Student: The target is an acyl carrier protein from Actinomycetes: MGGTLARLLADVAHVDEVPLDSHFFHDLGADSLVMAHFCARVRKRPDLPSVSMRDIYRHPTIRDLTAA
The starting binder is a nanobody: QVQLVETGGGLVQTGGSLRLSCKASGRTFSIKAMGWFRQAPGKERDFVAKITRRKGYTTYADSVKGRFTISRDNASNMVYLLMNNLKPEDTAVYYCAAAIRYVIPLRYERLYDYWGQGTQVTVSS
Where do they meet?

Tutor: Numbering sequentially along each chain, the binder's CDR2 lies against the target's H14 to D16. CDR3 reaches the same loop at V15, D16, E17 and P19, while its I104 nestles among target A13, V15, L28 and A30. Nothing here is measured in a lab: all structures and effects are computed predictions.

Student: Taking swaps in the binder one mutant at a time, is a gain, loss or no change predicted from Y102->W/V103->L/L111->F?

Tutor: A large loss. Y102 lies along the target's V15 to P19 loop and hydrogen-bonds to E17, while the other two only brush the target. The mutant has no reliable placement, so no single swap can be blamed. We keep the starting design.

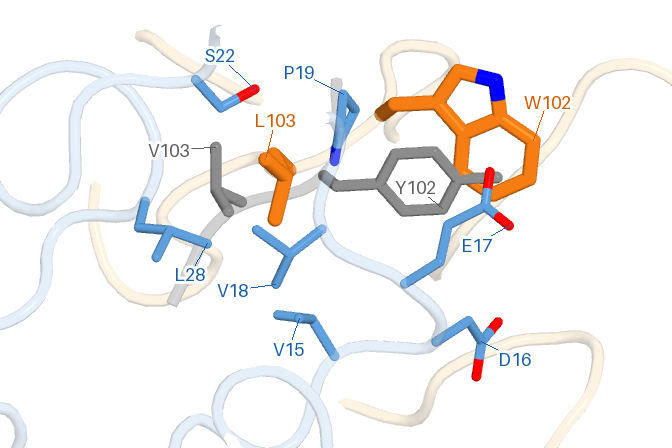
Y102->W/V103->L near target V15 to P19 and L28, with old side chains gray, new ones orange and target residues blue. Each close-up shows one of several predicted models, with close polar atoms joined by dashes; some don't hold up in repeat predictions, and the text doesn't count them.

Student: Does Y57->H/I104->W bring stronger predicted binding?

Tutor: No, it weakens, again without a trustworthy pose. Y57 covers target H14 and V15, and I104 occupies a small hydrophobic hollow where tryptophan may be too bulky.

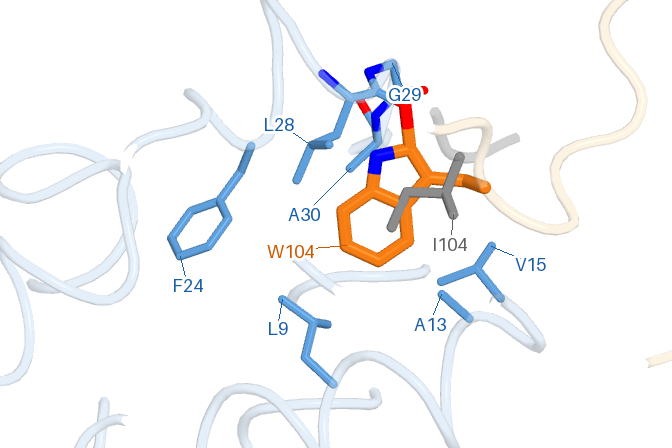
I104->W among target A13, V15, L28 and A30.

Student: How does R53->P/L111->F alter modelled recognition?

Tutor: It improves, making this the running best. P53 gives up a backbone hydrogen bond to target D16, and F111 finds no lasting contact. However, binder R54 gains a salt bridge to target E17, so the benefit may be indirect.

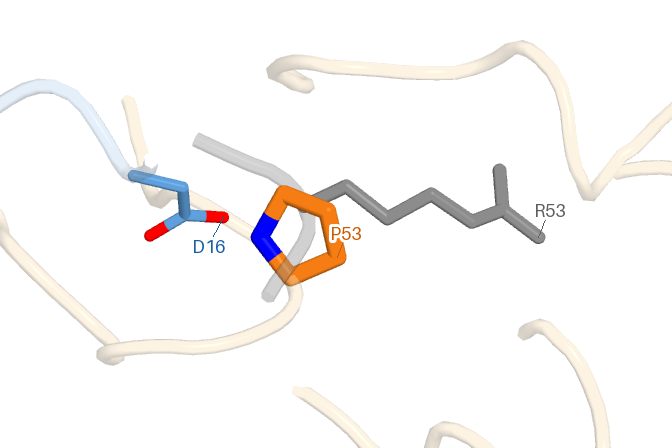
R53->P beside target D16.

Student: Would P53->F/P105->G be expected to outcompete the running best?

Tutor: Plausibly yes, by a wide margin, so it takes over. F53 restores the backbone bond to target D16. Where P105 rested on target G29, G105 makes a backbone hydrogen bond with L28, and binder I104 now reaches L9 and V18. Unlike proline, both new residues have a backbone NH to donate, which may explain the gain.

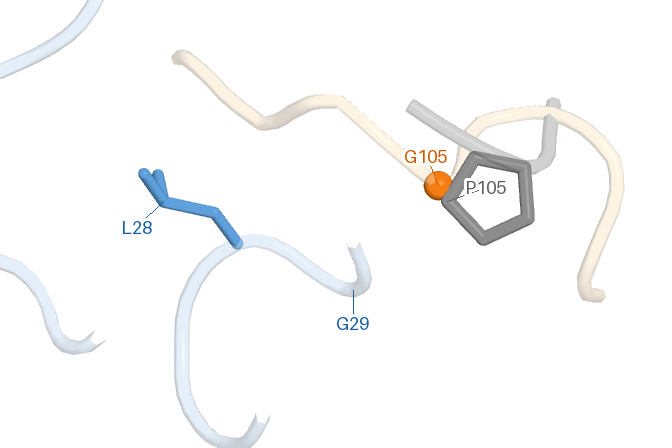
P105->G beside target L28 and G29.

Student: How does F53->R/I104->V look for predicted binding?

Tutor: Very poor. The shorter V104 touches target V15 but no longer reaches L9 or V18. R53 keeps the backbone bond to D16, yet binder R54 loses its salt bridge to E17.

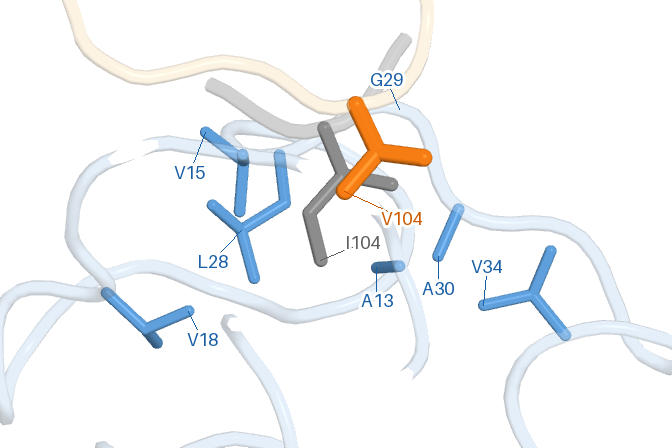
I104->V among target A13, V15, V18, L28 and A30.

Student: Any predicted penalty from I104->N/F111->I?

Tutor: Yes, a heavy one, and the model cannot place the mutant with confidence. Polar asparagine probably suits the hydrophobic hollow badly, though this mutant also removes the F111 ring, by now resting on target L28 and G29.

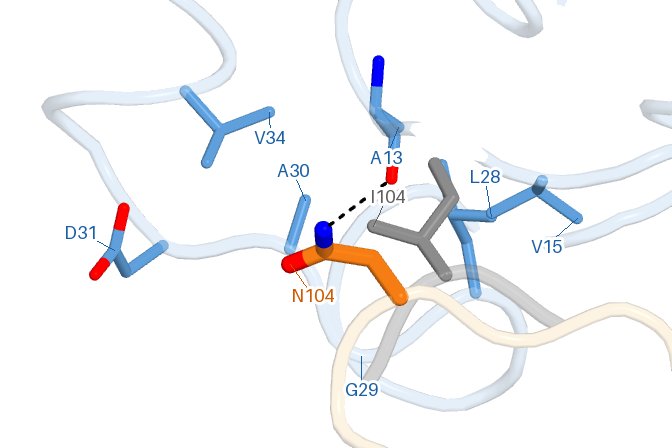
I104->N near target A13, V15, L28 and A30.

Student: Gain, loss or no change in the model from F53->R/I100->T/F111->L?

Tutor: A loss. L111 lets go of target L28 and G29, and position 100 makes no stable contact either way. As in the previous R53 mutant, binder T52 stops packing on D16 and the R54 salt bridge disappears, suggesting that arginine at 53 unsettles its neighbours.

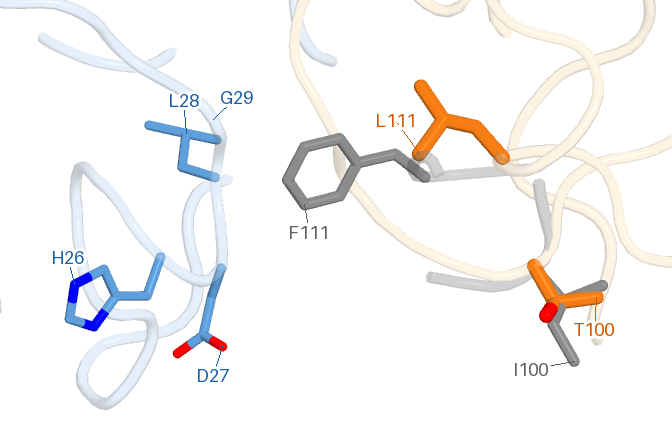
I100->T/F111->L with target H26 to G29.

Student: Is T52->P/Y57->A predicted to bind more strongly than the running best?

Tutor: No, far more weakly, with no dependable pose. T52 hydrogen-bonds to target D16, and Y57 now bonds to D11 while covering H14 and V15. Neither replacement side chain can make those bonds.

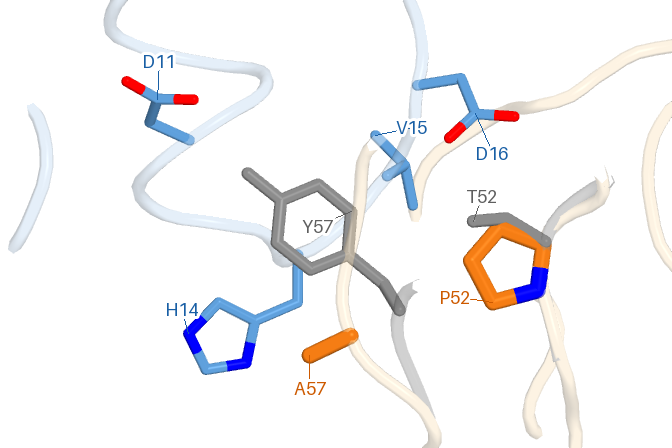
T52->P/Y57->A overlaid on the earlier design's pose, with target D11 and H14 to D16.

Student: What does K50->R/Y57->R/Y102->F do to predicted recognition?

Tutor: It improves it, and all three swaps join the running best. R50 hydrogen-bonds to the backbone of target A13 as well as H14. R57 still covers H14 and V15, but forms a salt bridge with D11 and bonds to the backbone of A10 and V15. F102 packs on E17 and P19 as tyrosine did. Arginine's long, positive, donor-rich side chain seems well suited to this acidic edge.

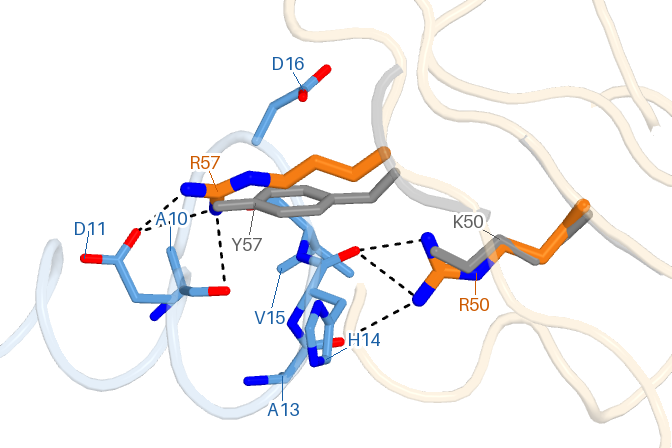
K50->R/Y57->R against target A10, D11 and A13 to D16.

Student: Would F102->I/G105->H/L106->I outcompete the running best in the model?

Tutor: It would plausibly lose badly. I102 leaves target P19 for V15 and L28. H105 gains hydrogen bonds to D31 but forfeits the backbone bond to L28, and I106 has no lasting contact. Binder R50 and R57 also lose some of their hold, so new bonds need not mean a better fit.

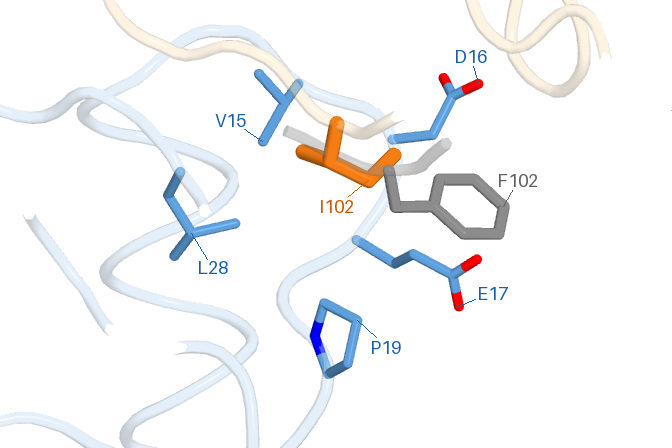
F102->I near target V15, E17, P19 and L28.

Student: What is the binding forecast for F102->L/Y108->Q/F111->V?

Tutor: It deteriorates sharply. L102 touches target D16 instead of E17 and P19, V111 abandons D27 to G29, and position 108 stays peripheral. Flat rings may cover these surfaces better than branched side chains do.

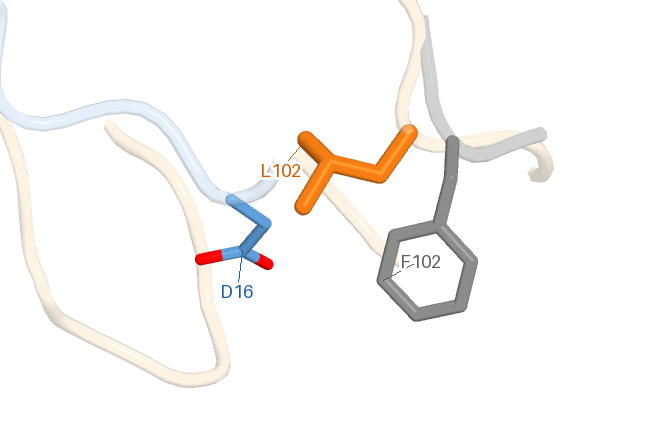
F102->L beside target D16, with the old binder overlaid on the new pose.

Student: Does R110->F/F111->W carry a predicted penalty?

Tutor: Yes, a large one. F110 loses arginine's faint contact with target H26 and G29, while W111 keeps D27 and G29 but misses L28. Such modest changes don't fully explain the drop.

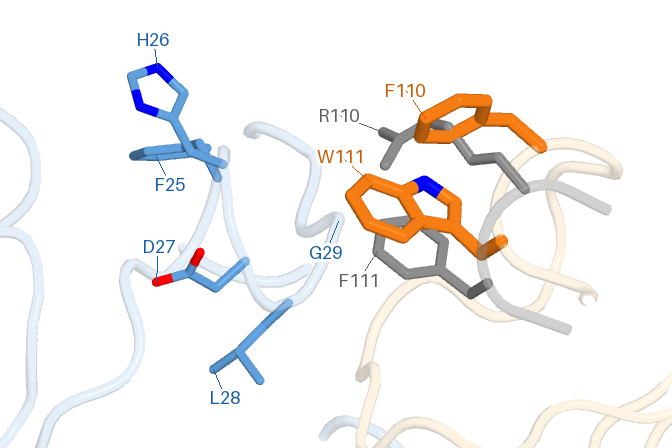
R110->F/F111->W beside target F25 to G29.

Student: Is a gain, loss or no change expected from F53->Y/F102->K/F111->K?

Tutor: A large loss, with no credible pose. F53 now only grazes target D16, but the other two rings provide packing. Lysine might seem apt near target E17 and D27, yet its charge apparently cannot replace that packing.

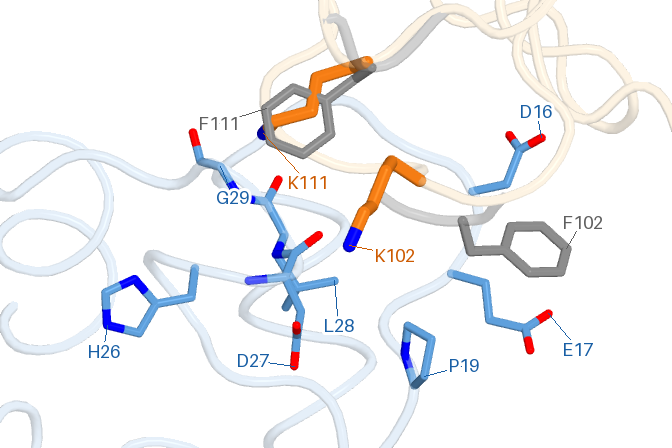
F102->K/F111->K overlaid on the earlier design's pose, near target E17, P19 and D27 to G29.

Student: Does K32->R/R50->K/R54->E strengthen modelled binding?

Tutor: No, it weakens greatly, and the placement is uncertain. K32, in CDR1, is marginal, but R50 bonds to the target backbone and R54 grips D16 and E17. Glutamate at 54 would face those two acids, so repulsion is a likely contributor.

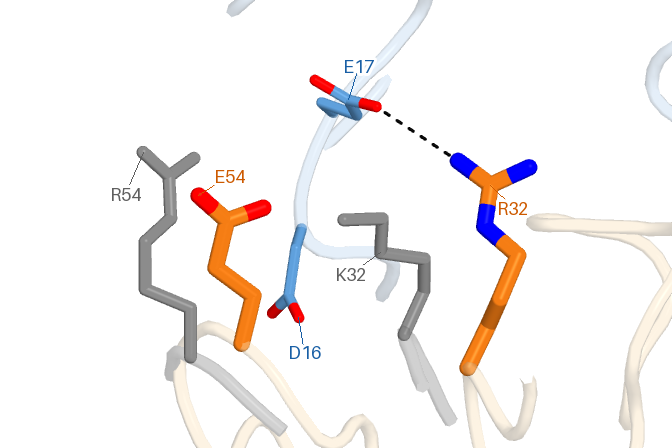
K32->R/R54->E beside target D16 and E17.

Student: How is R50->K/Y108->P predicted to alter recognition?

Tutor: It worsens greatly. K50 merely brushes target H14, losing arginine's bonds to the A13 and H14 backbone, and binder I104 slips from V18. Position 108 is marginal before and after, though proline could reshape CDR3, so lysine may not be solely responsible.

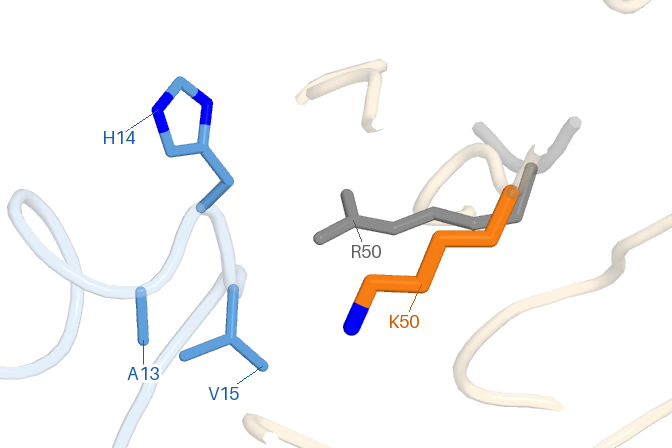
R50->K beside target A13, H14 and V15.

Student: Would R57->Y/I104->L be expected to beat the running best?

Tutor: No, plausibly it would lose. Y57 covers target H14 and V15 but lacks the D11 salt bridge and the bonds to the backbone. L104 keeps L9, L28 and A30 while missing A13 and V18, which suggests that shape matters even at equal size.

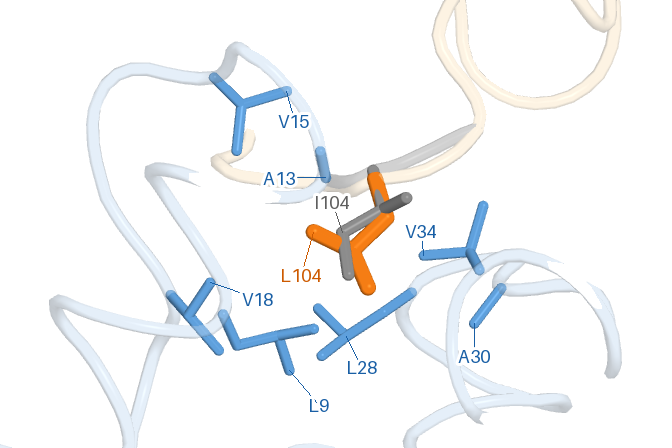
I104->L among target L9, A13, V18, L28 and A30.

Student: How does K32->Y/R54->T look in the predictions?

Tutor: Very poor for binding. Y32 gains hydrogen bonds to the backbone of target D16 and E17. T54 stays against D16, but loses the E17 salt bridge and the bond to D16's backbone. The positive charge there probably matters more than tyrosine's additions.

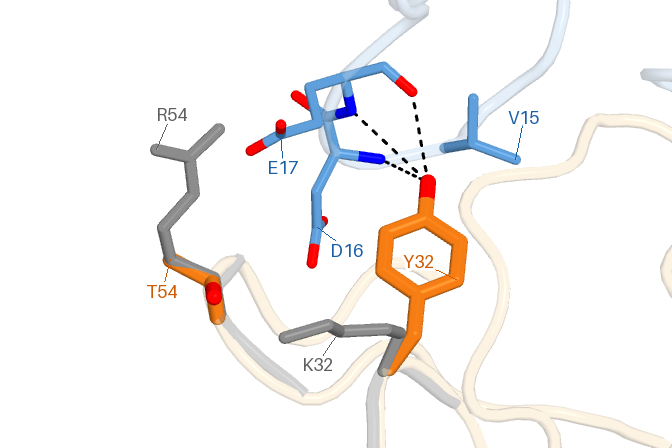
K32->Y/R54->T against target V15, D16 and E17.

Student: Any computed binding penalty from I104->M/F111->I?

Tutor: Yes, a severe one. M104 occupies much the same hollow, trading target V18 for V15, but I111 retains only a glancing touch on G29. Binder G105 also loses its backbone bond to L28, and new hydrogen bonds from K55 and Y108 apparently don't compensate.

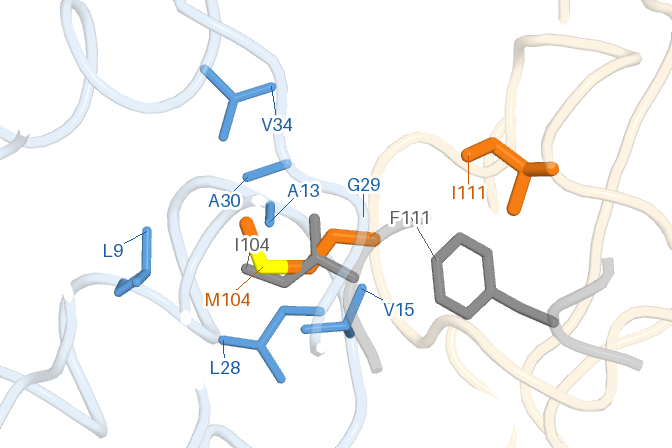
I104->M/F111->I near target L9, A13, V15 and L28 to A30.

Student: Gain, loss or no change predicted from Y108->F/R110->Q?

Tutor: Essentially no change, so the running best stays. F108 still skims target G29, and Q110 loses only faint contacts with H26 and G29. Both positions sit at the rim, which probably explains the tolerance.

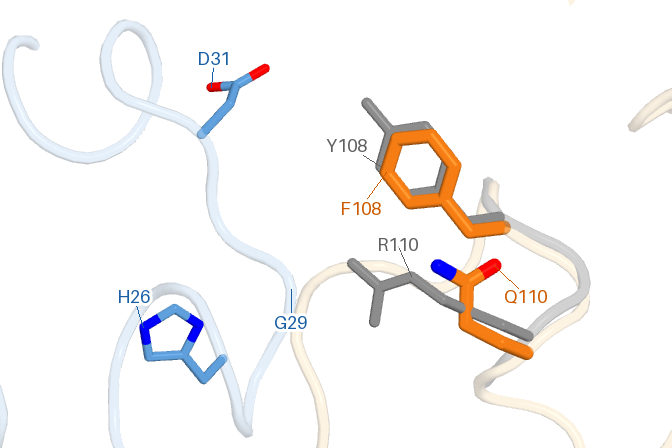
Y108->F/R110->Q near target H26, G29 and D31.

Student: Which design comes out best overall?

Tutor: The one carrying K50->R/R53->F/Y57->R/Y102->F/P105->G/L111->F, predicted to bind far better than the start, with a confidently modelled interface: QVQLVETGGGLVQTGGSLRLSCKASGRTFSIKAMGWFRQAPGKERDFVARITFRKGRTTYADSVKGRFTISRDNASNMVYLLMNNLKPEDTAVYYCAAAIRFVIGLRYERFYDYWGQGTQVTVSS

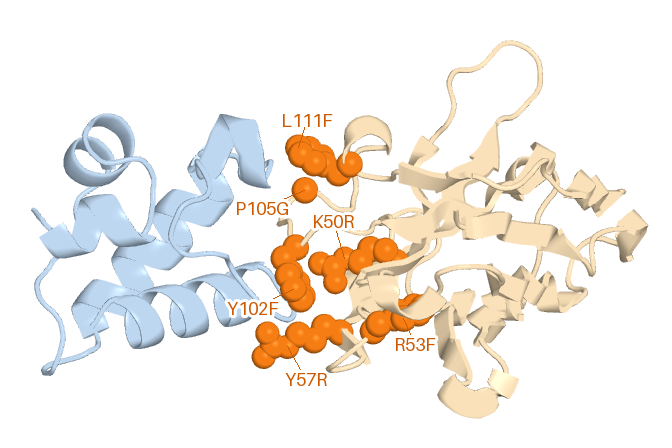
The whole final complex, with the target pale blue, the binder pale orange and side chains that differ from the start as orange spheres.

Student: So what does this target want from a binder?

Tutor: The predictions favor a polar grip from CDR2 and a close hydrophobic fit from CDR3. In CDR2, they favor arginine at 50 for the target's A13 and H14 backbone, at 54 for E17, and at 57 for D11, with T52 and the backbone of 54 and 55 holding D16.

In CDR3, they favor isoleucine at 104 for the hollow formed by target L9, A13, V18, L28 and A30, and glycine at 105 for backbone bonding to L28. Phenylalanine suits 102, over E17 and P19, and 111, over D27 to G29. Positions 108 and 110 tolerate mild changes.

They disfavor arginine at 53, removing the positive charge at 54, replacing I104, and trading those two rings for aliphatic, charged or bulkier side chains. Since every mutant combines swaps, these preferences are inferences from the overall pattern.